# Design review: a nanobody against a BlaI/MecI/CopY family regulator

An exposed leucine, just past the end of a strand, marks this site on the target, a BlaI/MecI/CopY family transcriptional regulator from Bacteroidota. The binder is a 120-residue nanobody, numbered sequentially along its chain. All structures and binding effects here are computed rather than measured, and may be mistaken.

Target sequence: MKPTESELEILQVLWANGPSTVRQVNEQLSQAKEVGYTTTLKLMQIMHEKGLLSRTEEGRYHIYQALIGEAETQQHLLDRFVDTAFRGSAMKLVMQALGNSKATPQELAALQRLIDNLNPENN

Starting nanobody: QVKLQQSGGGLVQPGGSLRLSCAASESIISRSALGWYRQAPGNQRELVATINIDGNTHYADSVKGRFTISRDNAKNTVYLQMNNLEPGDTAVYYCNLVYPRGGGYREEYWGQGTQVTVSS

Structure prediction before any mutation:
């Protein structure tokens, strides 16, 4: 299941904050940009109908939770990005990122360890 | 279909501890959103703790630091460890499992409930 950009924004709030009401999600989204309560309500209702969210009553409010995992969703989005922008070549993505020359020494060390682990001839 | 069998609970003095268990009849805990809710007489049901699909936990402010939700995927069981219990924790506790089935469909299951009573 692939969320839209707007749906992903809502999922990120729920992944970070846990079970939330529509108002709580809307307040968080409104910190970054102007988003109407009714817009958030409609989208979360649609996401519930699509199976992206669960909905449970707590008093007079509905509490929503994400039903898809953050890690799995991020992996799917990354795979699509690589497929679309780099013609399925993760190596092209890595080379483009390294060409930016903004990685810290700690990040470069982590990348070197990852490369070493992927090359069985070095072990 | 899936059945949630709860165990644990009972009568305990203030400051005491209890551990609630909720075993699922099928091996789906690792792919589900899990939670514990409670309802005291005359009150509405309230959320106590959750584990999301990624395994991250969230707690109601009233129990934070005292309660711990966990799961054992091999035993297909979710737990609620309740420490430093207070009279205000007296309620029937319910476990909840929501399993996403592809195609936008989902299944929701509730345990039968277990009484927790905190009284001197």
């Amino acid at each position: 299941m692939k969320p839209t950009e707007s749906e992903l924004e809502i999922l990120q709030v729920l992944w970070a904050n846990g079970p939330s009401t529509v108002r709580q999600v809307n307040e968080q989204l409104s910190q970054a940009k102007e988003v109407g309560y009714t817009t958030t309500l409609k989208l979360m209702q649609i996401m519930h109908e699509k199976g992206l969210l669960s909905r449970t009553e707590e008093g007079r409010y509905h509490i929503y939770q994400a039903l898809i995992g953050e890690a799995e969703t991020q992996q799917h989005l990354l795979d699509r990005f690589v497929d679309t922008a780099f013609r399925g070549s993760a190596m092209k993505l890595v080379m483009q990122a390294l060409g930016n020359s903004k990685a810290t020494p700690q990040e470069l060390a982590a990348l070197q360890r990852l490369i070493d682990n992927l090359n069985p001839e070095n072990n | 279909q899936v059945k949630l069998q709860q165990s644990g609970g009972g009568l305990v003095q203030p400051g005491g501890s209890l551990r609630l268990s909720c075993a699922a009849s099928e091996s789906i805990i690792s792919r589900s959103a899990l939670g514990w809710y409670r309802q005291a007489p005359g009150n509405q049901r309230e959320l106590v703790a959750t584990i999301n699909i990624d395994g991250n936990t969230h707690y109601a402010d009233s129990v934070k630091g005292r309660f711990t939700i966990s799961r054992d995927n091999a035993k297909n069981t979710v737990y609620l460890q309740m420490n430093n219990l207070e009279p205000g924790d007296t309620a029937v506790y319910y476990c909840n499992l929501v399993y996403p089935r592809g195609g936008g469909y989902r299944e929701e299951y509730w345990g039968q409930g277990t009484q927790v009573t905190v009284s001197s």

That leucine, target Leu67, meets binder Ile53 from CDR2 and Val98 and Arg106 from CDR3. Binder Leu47, Thr50 and His58 gather around target Pro19, while framework residues Tyr37 and Trp110 rest on target Thr56. Each design is compared with the working design, the best up to that point.

## Valine 98 to tryptophan

This mutation likely disfavors complex formation. Binder Val98 fits against target Ser54 and Leu67, whereas the tryptophan variant cannot be placed reliably. The indole may be too bulky for a space that suits a small branched side chain.

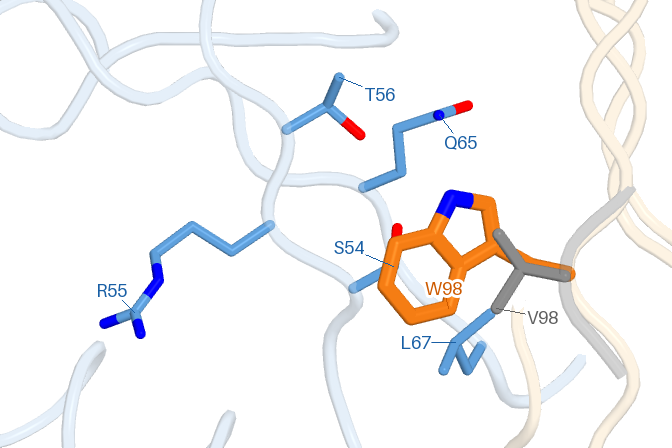
Valine 98 to tryptophan is overlaid on the earlier pose, with the old side chain gray, the new one orange, and target residues including Ser54 and Leu67 blue. Throughout, dashed lines are the polar contacts of just the one model drawn; the text counts only contacts that most of the models share.

## Glutamate 107 to aspartate

Against the target, this variant is predicted to perform worse than the working design. Glu107 in CDR3 has no stable target contact, yet shortening it leaves the binding mode uncertain. The contacts do not explain why.

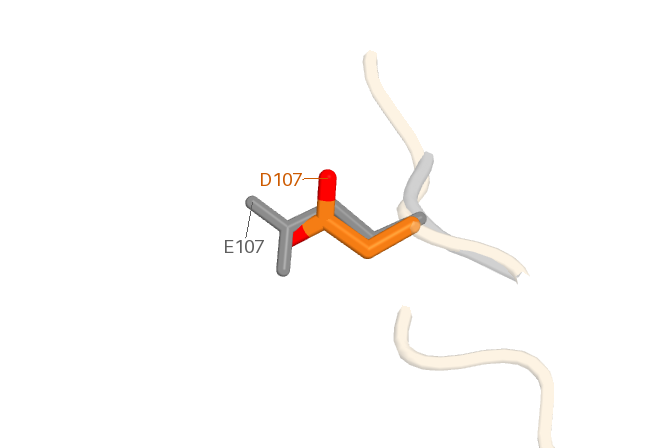
Glutamate 107 to aspartate is shown, with no target residue near enough to draw.

## Isoleucine 53 to serine, valine 98 to asparagine

Given these mutations, binding is expected to diminish. Both original side chains lie against target Leu67, and no dependable pose emerges once they become polar. Lost hydrophobic cover is a plausible cause, though neither mutation is isolated.

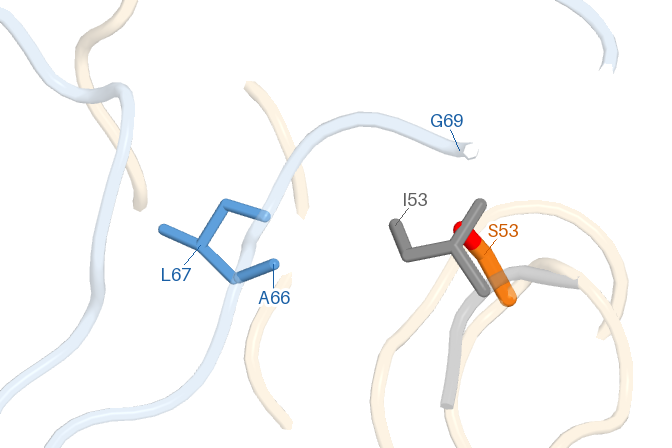
Isoleucine 53 to serine is overlaid on the earlier pose beside target Ala66, Leu67 and Gly69.

## Alanine 33 to valine, arginine 106 to histidine

Following these mutations, the modelled complex is more stable. In CDR1, Ala33 only grazes target Leu67, and the larger valine also brushes Gln65 and Ala66. In CDR3, histidine gives up arginine's hydrogen bonds and packing with target His48 but stays against Leu67.

Elsewhere, binder Arg45 gains a backbone hydrogen bond with target Gly59, binder Glu108 bonds to target Thr56, and binder Ile53 reaches target Ile68. A closer overall fit may outweigh the lost bonds, but the credit cannot be divided. Both mutations enter the working design.

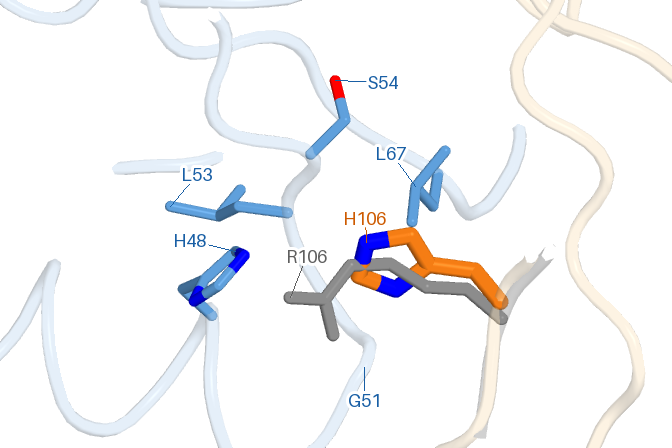
Arginine 106 to histidine is shown near target His48 and Leu67.

## Asparagine 56 to lysine

The predicted effect of this mutation on binding is neutral. Asn56 in CDR2 makes no lasting contact, while the longer lysine hydrogen-bonds to the backbone of target Trp15 and Ala16. The cost of desolvating and ordering a flexible side chain may cancel that gain. The working design keeps asparagine.

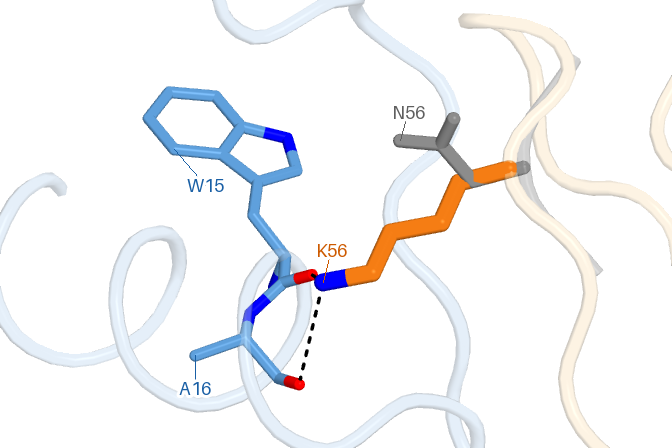
Asparagine 56 to lysine is shown beside target Trp15 and Ala16.

## Isoleucine 53 to tyrosine, aspartate 54 to asparagine

With these mutations, the binder is predicted to hold the target far less firmly. Binder Ile53 sits on target Leu67 and Ile68, and binder Asp54 hydrogen-bonds to the backbone of target Glu70, despite their like charges. Asparagine would remove that repulsion, yet the variant has no convincing placement. The tyrosine may crowd the loop, or the amide may be a poorer hydrogen-bond acceptor.

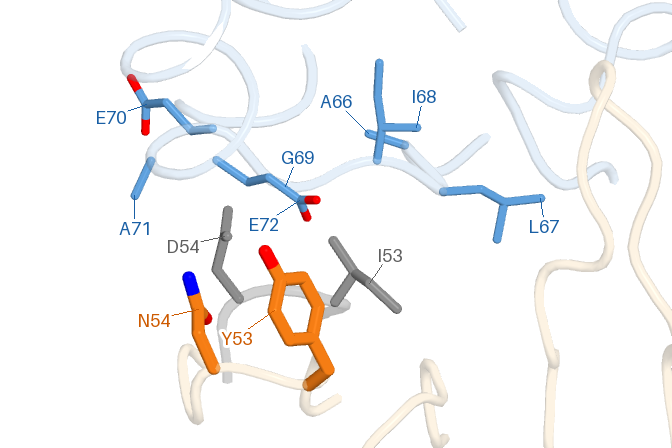
Isoleucine 53 to tyrosine and aspartate 54 to asparagine are overlaid on the earlier pose along target Ala66 through Glu72.

## Threonine 50 to tryptophan

This mutation likely disfavors complex formation strongly. Thr50 in CDR2 nestles against target Pro19 and Gln65, and with tryptophan the complex is poorly defined. The large ring probably keeps the surfaces from closing.

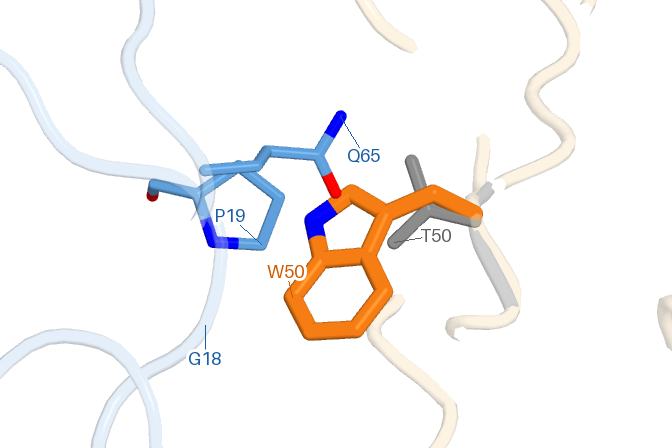
Threonine 50 to tryptophan is overlaid on the earlier pose near target Gly18, Pro19 and Gln65.

## Glycine 104 to glutamine, glutamate 108 to tryptophan

This variant is predicted to perform worse than the working design. In CDR3, Gln104 leans on target Lys50, which glycine only skims, but Trp108 loses glutamate's hydrogen bond to target Thr56 and finds no steady partner.

Binder Tyr37 and Trp110 also leave Thr56, and binder Arg45 loses its bond to target Gly59. New CDR2 contacts with target Gly69 and Ala71 apparently cannot offset the loosening on the framework side.

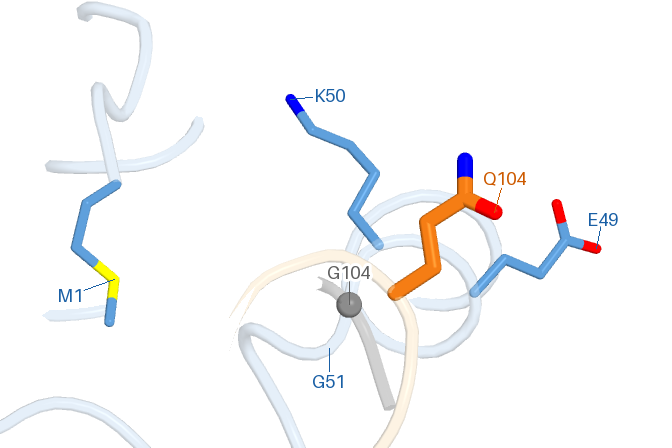
Glycine 104 to glutamine is shown with target Met1, Glu49, Lys50 and Gly51.

## Histidine 58 to tryptophan

Given this mutation, binding is expected to improve. His58 in CDR2 lies over target Gly18 and Pro19 and hydrogen-bonds to the glycine backbone. Tryptophan keeps the packing without that bond, and the bond from binder Arg45 to target Gly59 also goes. A broad indole plausibly covers the exposed backbone and proline ring well enough to repay both losses. Trp58 joins the working design.

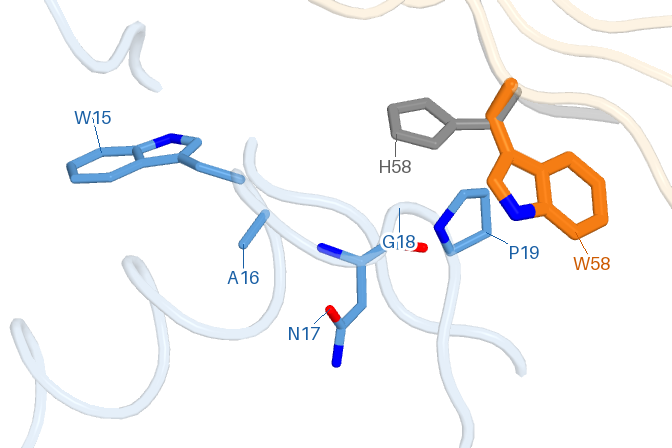
Histidine 58 to tryptophan is shown beside target Trp15 through Pro19.

## Isoleucine 53 to lysine, proline 100 to serine

Following these mutations, the modelled complex is far less stable. Binder Ile53 covers target Leu67, Ile68 and Gly69, while Pro100 in CDR3 lightly touches Leu67. The variant finds no reliable pose, perhaps because lysine puts charge on a nonpolar patch or because serine loosens CDR3.

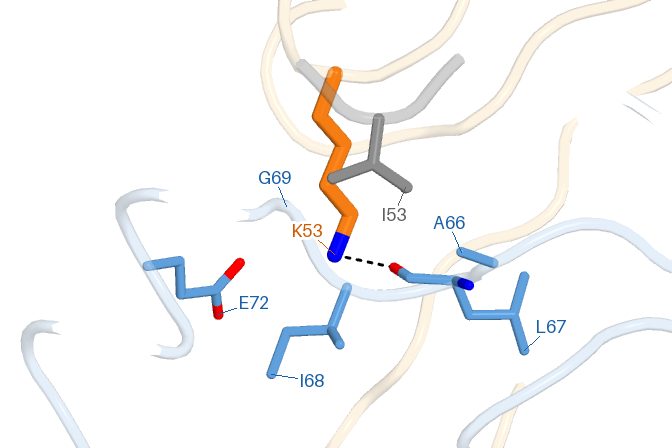
Isoleucine 53 to lysine is shown near target Leu67, Ile68, Gly69 and Glu72.

## Threonine 50 to isoleucine, isoleucine 53 to leucine

The computed effect of this pair on binding is negative. Binder Ile50 retains target Pro19 and adds Gln65, while binder Leu53 keeps isoleucine's partners.

Hydrogen bonds shift elsewhere: binder Tyr37 replaces Glu108 at target Thr56, binder Asp54 gains the backbone of target Ala71, and binder Arg45 loses that of target Glu57. These exchanges do not clearly explain the decline or assign it to either mutation.

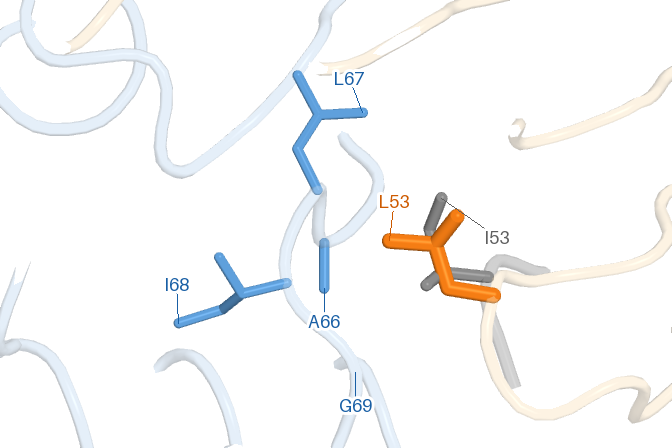
Isoleucine 53 to leucine is shown against target Ala66 through Gly69.

## Aspartate 54 to serine, proline 100 to alanine

With these mutations, the binder's predicted hold is much weaker, and its position becomes uncertain. Serine may be too short to reproduce aspartate's bond to the backbone of target Glu70. Binder Pro100 only grazes target Leu67, but its rigidity could matter too.

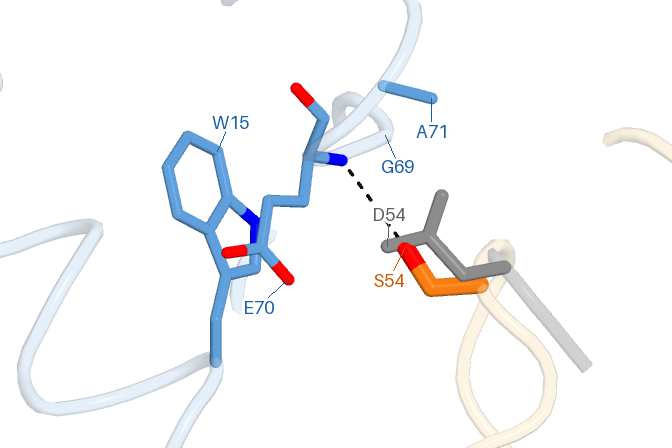
Aspartate 54 to serine is shown with target Trp15, Gly69, Glu70 and Ala71.

## Aspartate 54 to phenylalanine, histidine 106 to isoleucine

These mutations likely disfavor complex formation by a wide margin. No trustworthy pose remains. Phenylalanine's ring cannot replace aspartate's hydrogen bond to target Glu70, and branched isoleucine may fit target Leu67 less well than flat histidine. Either could be responsible.

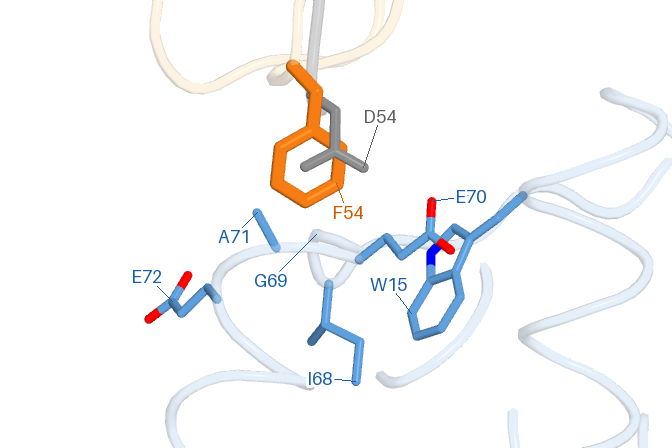
Aspartate 54 to phenylalanine is overlaid on the earlier pose near target Trp15 and Ile68 through Glu72.

## Valine 33 to glycine, threonine 50 to valine, isoleucine 53 to leucine, proline 100 to tyrosine

This variant is predicted to perform far worse than the working design. Binder Val33, Ile53 and Pro100 all border target Leu67, and binder Thr50 meets target Pro19. After mutation, the binder cannot be positioned with confidence. Glycine may leave a gap and tyrosine may crowd its neighbors, but the causes cannot be separated.

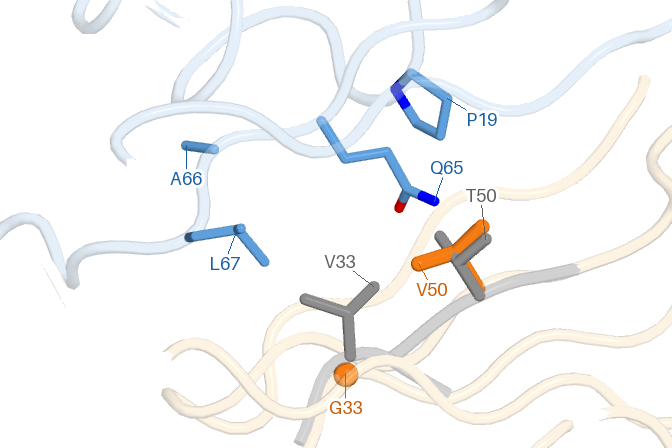
Threonine 50 to valine and valine 33 to glycine are overlaid on the earlier pose near target Pro19, Gln65, Ala66 and Leu67.

## Isoleucine 29 to valine, isoleucine 53 to leucine, asparagine 56 to lysine, glutamate 107 to aspartate

Given these mutations, binding is expected to improve, and all are kept. Binder Leu53 preserves the packing on target Leu67, Ile68 and Gly69. Binder Lys56 adds hydrogen bonds to the backbone of target Trp15 and Ala16, and binder Asp54 also bonds to that of target Ala71. Binder positions 29 and 107 have no steady contact before or after.

On earlier backgrounds, Lys56 alone is predicted to be neutral and Asp107 alone unfavorable. The gain may therefore depend on the combination, and no single mutation can claim it.

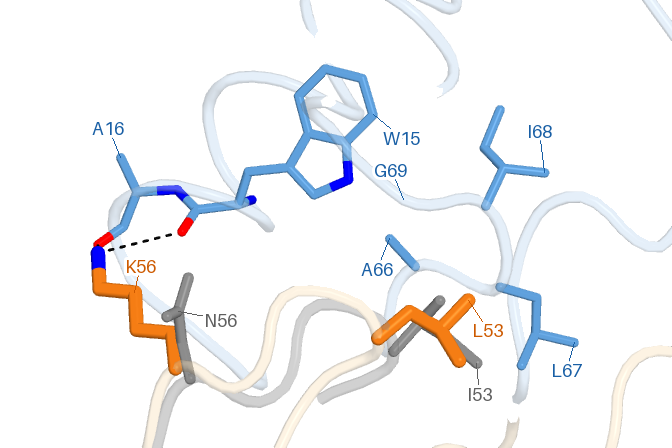
Isoleucine 53 to leucine and asparagine 56 to lysine are shown with target Trp15, Ala16 and Ala66 through Gly69.

## What this target wants from a binder

This last design is the best overall, with a confidently modelled interface and far better predicted binding than the start. It carries Val29, Val33, Leu53, Lys56, Trp58, His106 and Asp107.

Final nanobody: QVKLQQSGGGLVQPGGSLRLSCAASESIVSRSVLGWYRQAPGNQRELVATINLDGKTWYADSVKGRFTISRDNAKNTVYLQMNNLEPGDTAVYYCNLVYPRGGGYHDEYWGQGTQVTVSS

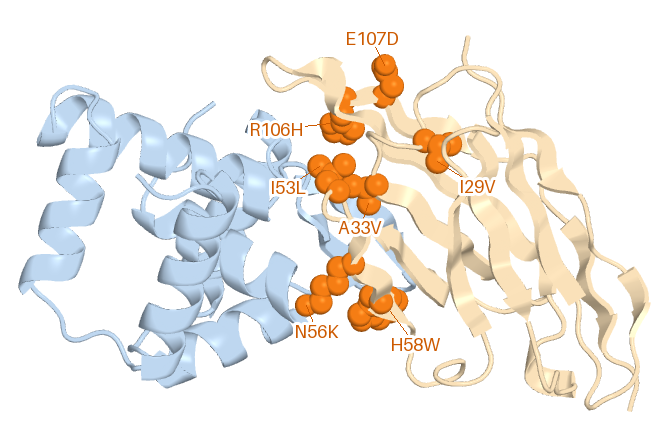
The final complex is shown with the target pale blue, the binder pale orange, and side chains that differ from the start as orange spheres.

The predictions favor moderately sized side chains around target Leu67: isoleucine or leucine at binder position 53, valine at 98, and Val33 together with His106. At target Gly18 and Pro19, they favor a broad aromatic ring at binder position 58, alongside Leu47 and a small Thr50.

The favored polar contacts mostly reach the target's backbone. Binder Asp54 bonds to target Glu70 and Ala71 despite the nearby negative charge, and binder Lys56 reaches target Trp15 and Ala16, though without predicted benefit alone. Framework Tyr37 and Trp110 stay against target Thr56.

The predictions argue against tryptophan at binder position 50 or 98. Designs that put polar, charged or aromatic residues at 53, or replace Asp54, Pro100 or Glu108, also fare worse, although that evidence comes entirely from combined mutations.